The starting design is a 65-residue helical minibinder against coiled-coil domain-containing protein 134 from Schistocephalus solidus, and it lays its fifth helix across a largely helical face of the target. All structures and binding effects here are model predictions, so experiments might show something different.

Target sequence: MTNLSKCCFTCFILLQLLLPSCTQVNTLKYNQAMYKAKREEHFVHLMEIAQLDDTTTMIELVTRLIVQLLELLNLHRSALLKATLARPDMAPNDVGAAEAYAMVVENCPFLADLILRFPDSAREVLAPHRSQYNELIAWAFEFTRQSKFPSETDLKLLTLAEQELNLIPRPNTYVNPFADATKHRQLAELREFERRHGKQELRSKLRRPRLTPRTEL

Starting design: MSDERVDELLRALRNGGLTYKEVLRILYREGGPELVREFKNDPKTKEWVKENPDEVIKFILASPH

Folding the sequences together gives this model.
């Protein structure tokens, strides 16, 4: 089951590599199918990052990715504001503005995923320019919400990421699905796994996403 | 996948003769998705990723537009 799902996502990404010189033969306006395809592509990237054996390499890559993603969002925010059409509910007709629109809307759920899976890296990136980045994230996530492209799950990810960063208040029931709170549980799992297996395999296990609310365990 | 082929592709990446996307495209044409997976999982490729995170990030953030 897992291997078949991984192969399907891999084939989708690799099929995209077969069309390197496609000159935008798609004449359709930005739509839900394009949004969903990019979400699936980003999920494959998240899984590949999670499979990196070297924790130092993984954290360095993620930190740089978050920085460059924030820079990308700022660039495209500027393009949208210059086009005098800050209408999140209507994709622009202008080619440059349409690209900026898609880049903002597609990449906000990806950024939310990164914040939730690597909250310490995200906070480290934000710290030197916290006010500027907080403003950018608040704008970009609200723009994306108002676009109506995000699924219900994507909307939850945006809200959880904002709560993780304390951009909005956390409810008493707040739990990060991928929480650093699993750190203590990961240490317990490491001790048990070391009794039965080898240290190398346990490290890959400790990086898996956690979907169960922490407080219920 | 031979060690010589991996070394050749990594030299092209280091020399700037090919981008990461172009290397993956070449491998897909040669042997489909399995060959691409073998290259990505090779320890020498993983070492290159450590040395060149920005090239991998460019691939991740690439816009088809």
């Amino acid at each position: 089951m897992t291997n078949l799902s991984k192969c399907c996502f891999t084939c989708f990404i690799l099929l995209q590599l077969l069309l390197p010189s496609c000159t935008q033969v798609n004449t359709l306006k930005y739509n839900q199918a394009m949004y969903k395809a990019k979400r699936e592509e980003h999920f494959v990237h998240l899984m590949e990052i999670a499979q990196l054996d070297d924790t130092t390499t993984m954290i360095e890559l993620v930190t740089r990715l978050i920085v460059q993603l924030l820079e990308l969002l700022n660039l495209h925010r500027s393009a949208l504001l210059k086009a005098t059409l800050a209408r999140p509910d209507m994709a622009p007709n202008d080619v440059g503005a349409a690209e900026a629109y898609a880049m903002v809307v597609e990449n906000c759920p990806f950024l939310a995923d990164l914040i939730l899976r690597f909250p310490d890296s995200a906070r480290e990136v934000l710290a030197p320019h916290r006010s500027q980045y907080n403003e950018l994230i608040a704008w970009a996530f609200e723009f994306t919400r108002q676009s109506k492209f995000p699924s219900e799950t994507d909307l939850k990810l945006l809200t959880l990421a904002e709560q993780e960063l304390n951009l909005i208040p956390r409810p008493n029931t707040y739990v990060n699905p991928f929480a650093d709170a699993t750190k203590h549980r990961q240490l317990a799992e490491l001790r048990e796994f070391e009794r039965r297996h080898g240290k190398q395999e346990l490290r890959s296990k400790l990086r898996r996403p956690r979907l169960t609310p922490r407080t219920e365990l | 996948m031979s060690d010589e082929r991996v070394d050749e592709l990594l030299r092209a990446l280091r020399n700037g003769g090919l981008t990461y996307k172009e290397v993956l495209r070449i491998l897909y044409r040669e042997g489909g998705p399995e060959l691409v997976r073998e290259f990505k999982n090779d320890p020498k490729t993983k070492e290159w990723v450590k040395e060149n995170p920005d090239e991998v990030i460019k691939f991740i953030l690439a816009s088809p537009h």

Binder Ile57, Ile60 and Leu61 cover a patch that includes target Leu61, Leu65, Leu69 and Phe110, while binder Phe59 rests on target His45. Around them, binder Lys40, Lys46, Lys50 and Asp54 form salt bridges with target Glu48, Asp53, Asp54 and Arg64, respectively. Binder helices 2 and 3 also touch a leucine-rich stretch near the target's N-terminus.

Round 1 makes Phe59Tyr in helix 5, and predicted affinity is higher. Both rings lie against target His45. The binder shifts, but no new contact explains the gain. This variant becomes the reference, the best design so far, on which further changes are made and judged.

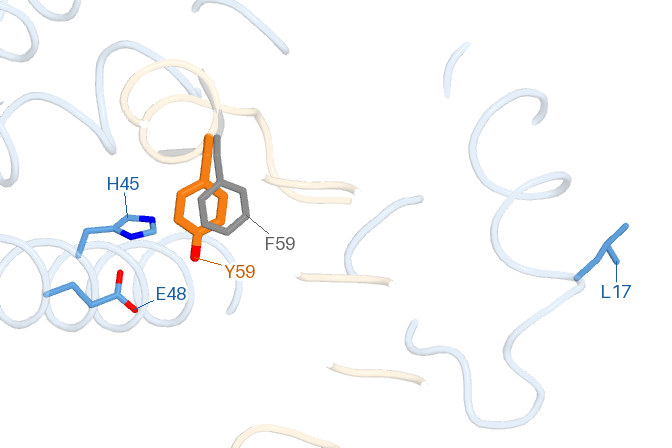
Phe59Tyr beside target His45 and Glu48, with the old side chain gray, the new one orange and target residues blue. Dashes in these pictures mark polar contacts in a single prediction; the discussion ignores those that don't recur across predictions.

Round 2 combines Val56Arg, Ile57Ser and Leu61Tyr, giving much lower predicted affinity. In the reference, these helix 5 residues cover target Leu61, Leu65 and Leu69; the variant cannot be placed reliably. More polar groups probably suit that greasy surface poorly, though no single change can be blamed.

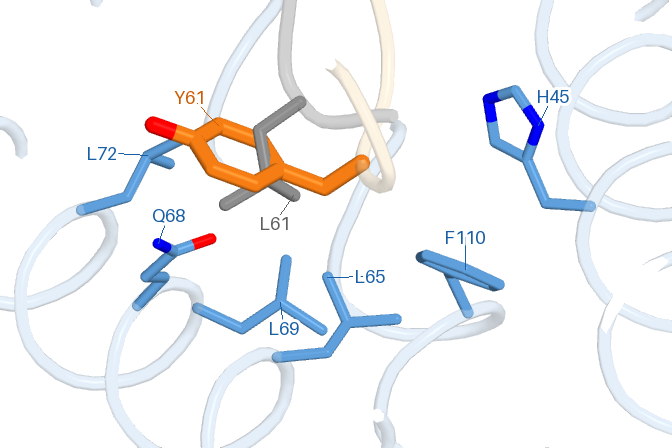
Leu61Tyr among target Leu65, Gln68, Leu69, Leu72 and Phe110.

With Ile60Met in round 3, predicted affinity is higher. Isoleucine touches target His45, Leu65 and Phe110, whereas methionine touches His45 and Ile49. The binder resettles, and its Tyr59 now meets target Glu48 and hydrogen-bonds to it. The flexible, unbranched methionine may permit this fit. The change is kept.

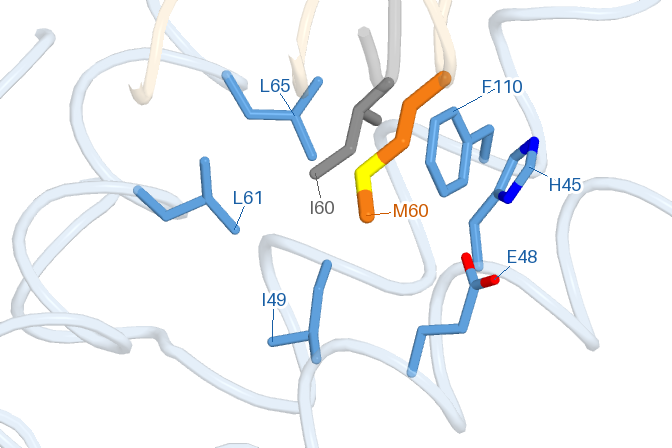
Ile60Met with target His45, Glu48, Ile49, Leu65 and Phe110.

Round 4 tries Ala62Trp in the tail after helix 5, and predicted affinity is lower. The alanine's backbone hydrogen-bonds to target Lys38, which tryptophan only grazes. Its bulk may displace the tail, and a new contact between binder His65 and target Tyr30 apparently does not compensate.

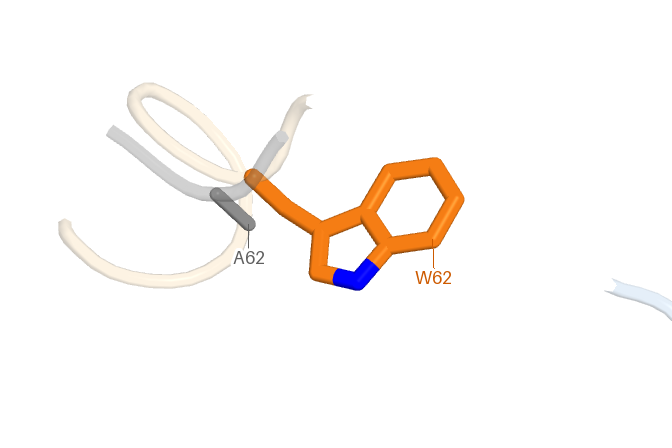
Ala62Trp, with no target residue near enough to draw.

Ser63Pro, in round 5, leaves predicted affinity about the same. Serine skims target Lys38 and Met103; proline settles onto Met103, and neighbouring binder Pro64 gains contact with target Ala102 and Met103. The extra tail packing brings no clear benefit, so the reference stands.

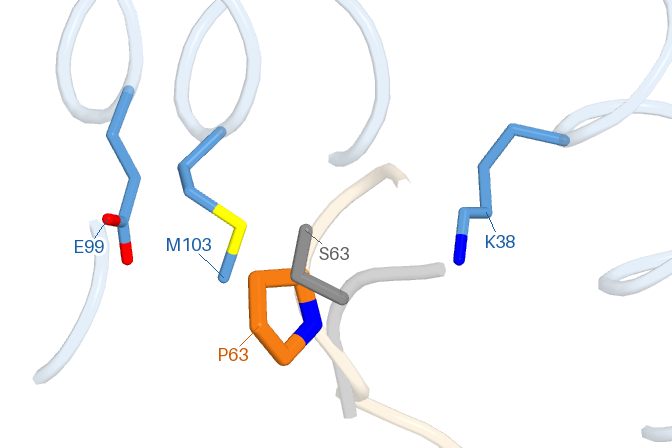
Ser63Pro near target Lys38, Glu99 and Met103.

Round 6 brings together Arg37Glu, Pro53Leu and Ser63Pro, and predicted affinity comes out higher. In helix 5, position 53 trades target Arg64 for Glu60 and Leu61. Binder Met60 also reaches target Leu61, while binder Asp54 loses its hydrogen bond to target Gln68. The binder's Glu37, in helix 3, and Pro63 make only glancing contact. Leucine plausibly extends the hydrophobic interface, but its effect is not isolated. All three changes enter the reference.

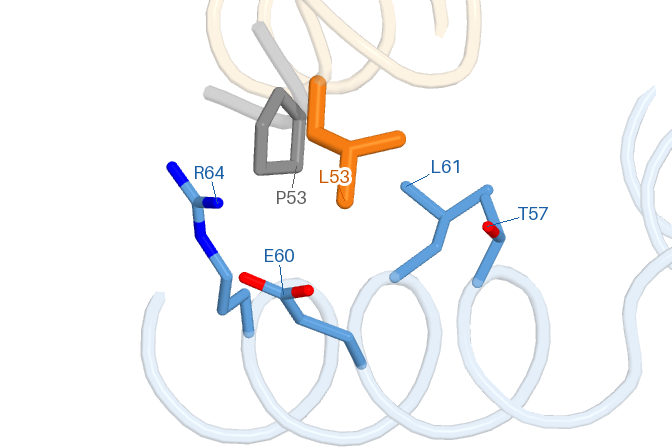
Pro53Leu beside target Thr57, Glu60, Leu61 and Arg64.

For Leu53Asn, Tyr59Gln and Leu61Trp in round 7, predicted affinity is far lower, and no dependable binding arrangement emerges. The changes remove a leucine from target Leu61 and a ring from target His45, and put a bulky indole where leucine fits against target Leu65, Leu69 and Phe110. Any of these could contribute.

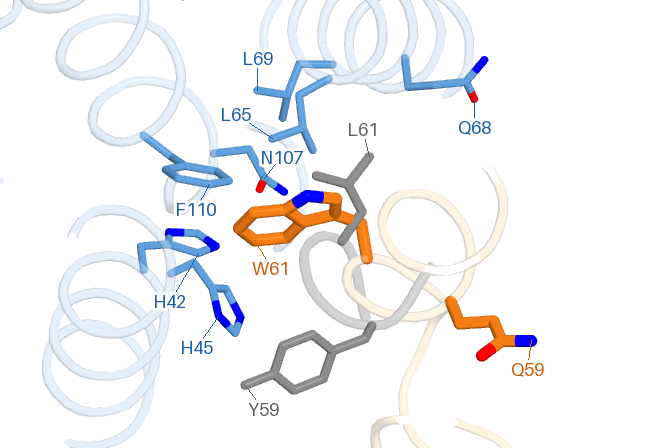
Leu61Trp and Tyr59Gln laid onto the earlier pose, near target His45, Leu65, Leu69 and Phe110.

Round 8 makes Tyr59Asp alone, and predicted affinity is much lower. Tyrosine lies against target His45 and bonds to Glu48; aspartate hardly reaches the histidine and loses the bond. A negative charge near that glutamate probably adds to the cost of removing the ring.

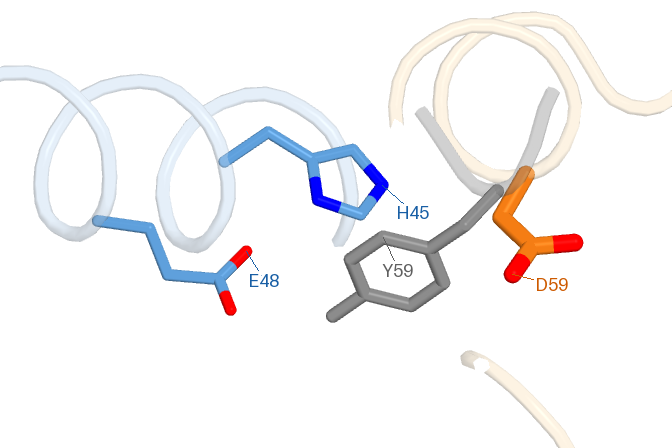
Tyr59Asp with target His45 and Glu48.

Lys50Glu, Leu53His and Tyr59Arg, in round 9, send predicted affinity far lower. The original residues touch target Thr57, Glu60, Leu61, His45 and Glu48, but the variant's placement is uncertain. Lost hydrophobic and aromatic packing is one possible cause, and a new acid near target Asp54 is another.

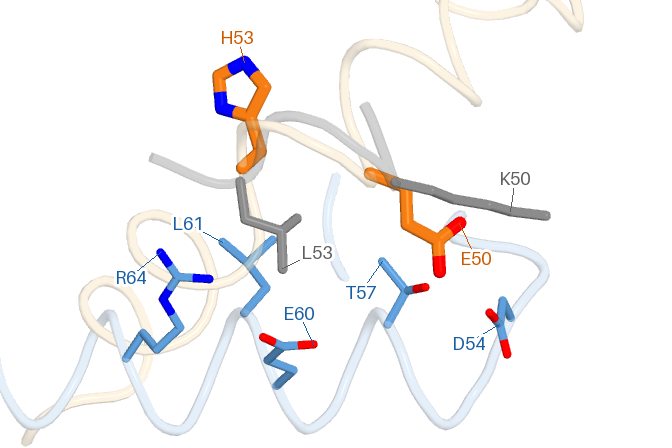
Leu53His and Lys50Glu laid onto the earlier pose, near target Asp54, Thr57, Glu60 and Leu61.

Round 10 introduces Asp54Pro early in helix 5, with predicted affinity essentially unchanged. The salt bridge to target Arg64 gives way to a faint touch, suggesting that this charge pair contributes little or that proline's rigidity offsets its loss. The reference keeps aspartate.

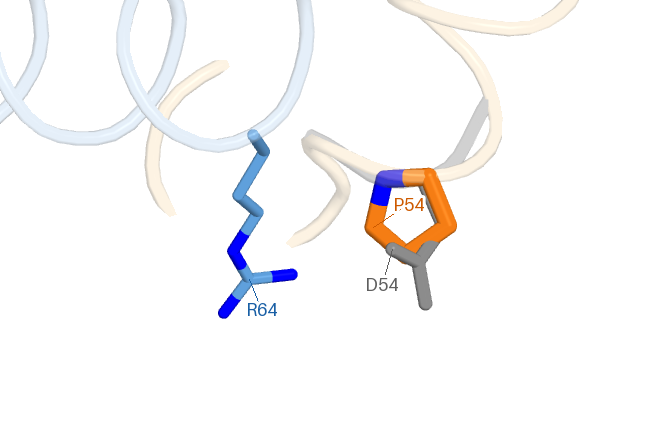
Asp54Pro next to target Arg64.

After Lys46Asn in round 11, predicted affinity is lower. The short, neutral asparagine in helix 4 loses the salt bridge to target Asp53 and finds no lasting partner. Binder helix 2 gains contacts with target Leu14 and Leu17, but the lost charge pair seems to matter more.

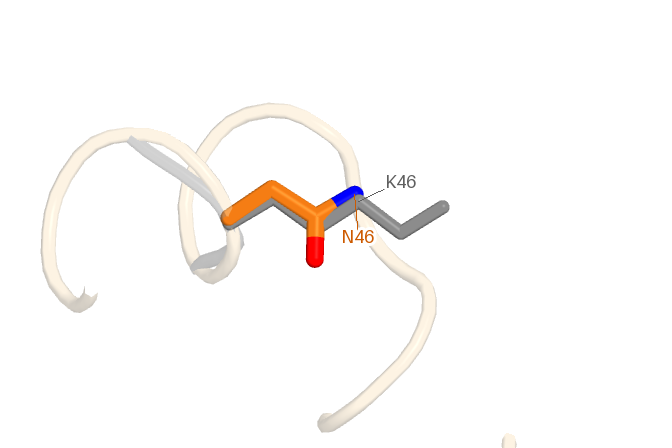
Lys46Asn with the old binder laid onto the new pose and no target residue near enough to draw.

Round 12 tests Ile57Tyr, which gives much lower predicted affinity. Both side chains touch target Arg64, Leu65 and Gln68, but only isoleucine also contacts target Leu61. This central site appears to suit a compact, branched hydrocarbon better than a long ring with a polar tip.

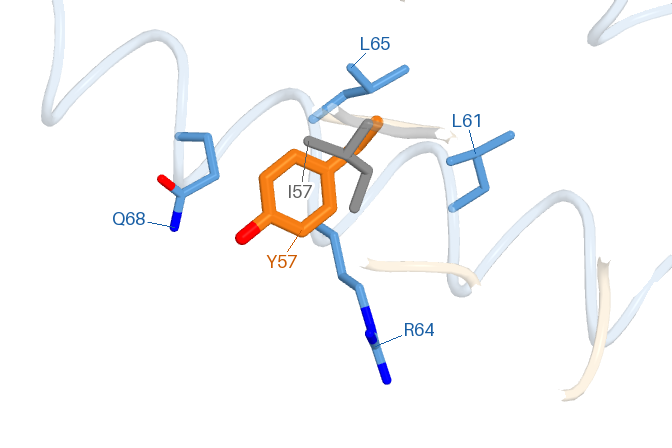
Ile57Tyr among target Leu61, Arg64, Leu65 and Gln68.

Tyr59Phe restores the starting residue in round 13, and predicted affinity is far lower. The ring stays on target His45, but without the hydroxyl it loses target Glu48, and binder Met60 comes off target Leu61. The effect exceeds that of the opposite change in round 1, perhaps because the hydrogen bond appears only after Ile60Met.

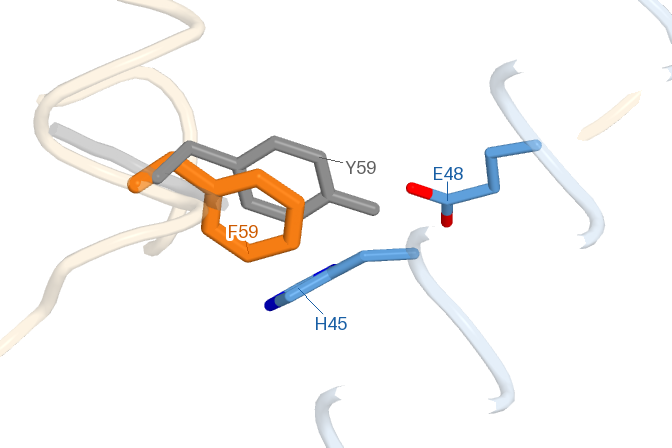
Tyr59Phe near target His45 and Glu48, with the old binder laid onto the new pose.

Round 14 groups Lys50Asp, Leu53Gln and Met60Ser; predicted affinity is much lower, with no convincing docked position. In the reference, methionine spans target His45, Ile49, Leu61 and Leu65, a space serine is probably too small to fill. The other two changes may also disturb packing around target Thr57 and Glu60.

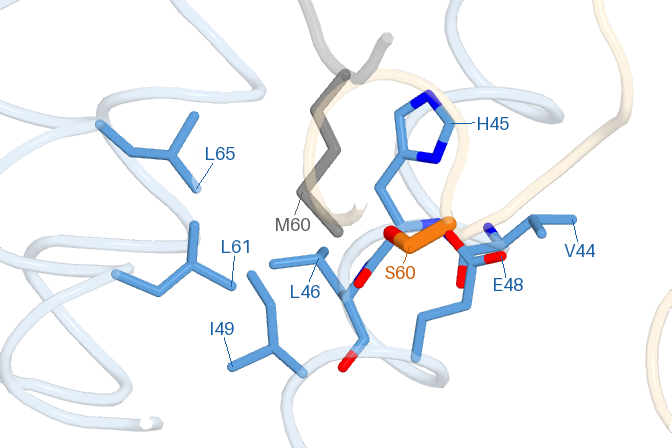
Met60Ser laid onto the earlier pose, among target His45, Ile49, Leu61 and Leu65.

With Pro64Lys in round 15, predicted affinity holds about level. Proline rests on target Met103 and Glu106, whereas lysine merely brushes target Lys38. Those tail contacts therefore look dispensable. The change is not carried forward.

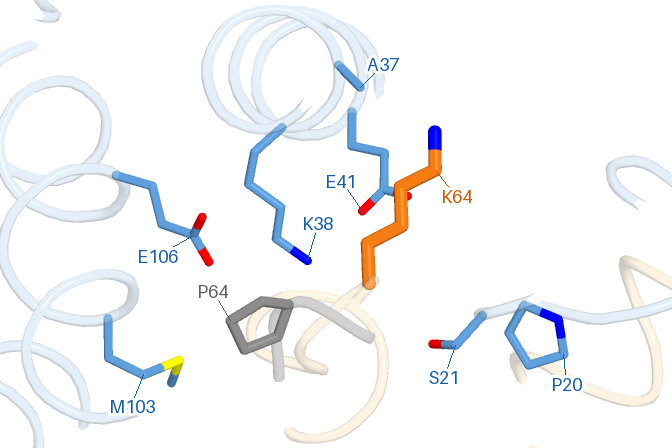
Pro64Lys near target Lys38, Met103 and Glu106.

Round 16 makes Pro63Phe, and predicted affinity scarcely moves. The binder shifts, exchanging light contact with target Lys38, Glu99 and Met103 for equally light contact with Leu72. The ring seems to find no pocket, and proline stays.

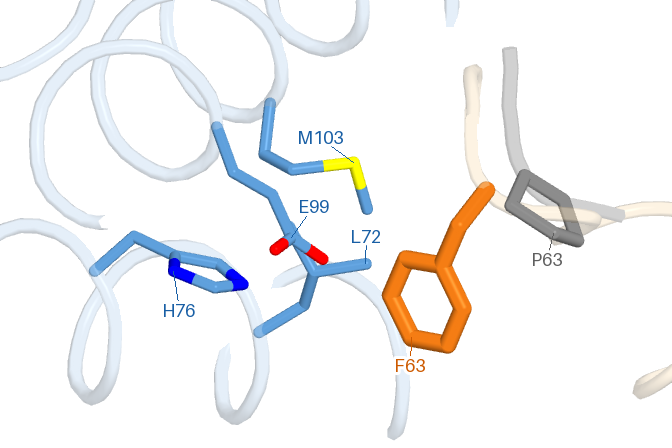
Pro63Phe with target Leu72, His76, Glu99 and Met103.

Tyr59His, in round 17, yields far lower predicted affinity. Histidine keeps contact with target His45 but not with Glu48. Although it can donate a hydrogen bond, it is probably too short to stand in for tyrosine here.

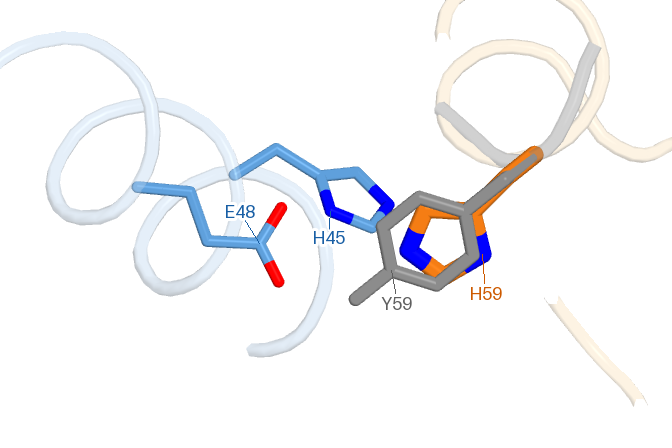
Tyr59His beside target His45 and Glu48.

Round 18 combines Leu53Asp, Ile57Trp and His65Tyr, and predicted affinity is much lower. The variant has no trustworthy placement. Binder His65 has no stable partner in the reference, so an acid beside target Glu60 and a large ring against target Leu61 and Leu65 are likelier causes, though the effects cannot be separated.

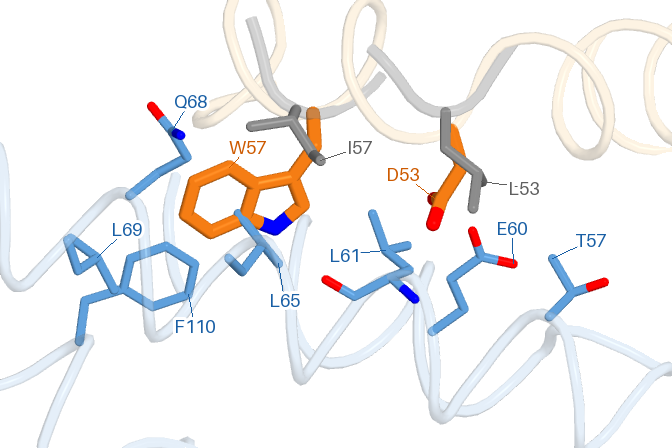
Ile57Trp and Leu53Asp laid onto the earlier pose, near target Glu60, Leu61, Leu65 and Gln68.

The best design overall comes from round 6 and carries Arg37Glu, Pro53Leu, Phe59Tyr, Ile60Met and Ser63Pro. Its predicted affinity is far higher than the starting design's, and its interface is modelled with confidence.

Final design: MSDERVDELLRALRNGGLTYKEVLRILYREGGPELVEEFKNDPKTKEWVKENLDEVIKYMLAPPH

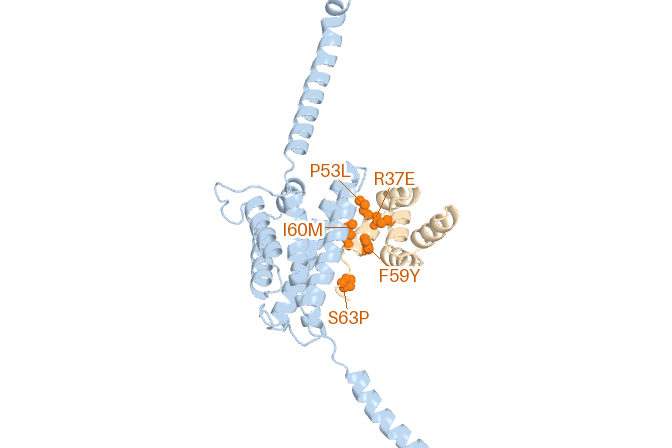
The whole final complex, with the target pale blue, the binder pale orange and side chains that differ from the start as orange spheres.

The predictions favor a binder whose fifth helix presents aliphatic side chains to the target's Leu61, Leu65 and Leu69 patch: leucine at binder positions 53 and 61, valine at 56, isoleucine at 57 and methionine at 60. Single changes support the choices at 57 and 60; the others rest on contacts and combined changes. At binder position 59 they favor tyrosine, with its ring on target His45 and its hydroxyl reaching target Glu48, over phenylalanine, histidine or aspartate.

At the rim, they favor binder Lys46 opposite target Asp53, and a small residue at 62 whose backbone can meet target Lys38. Binder positions 54, 63 and 64 tolerate the replacements tried. For high predicted affinity, avoid large rings at 57 and 62, and be wary of polar or charged replacements along the helix's hydrophobic face.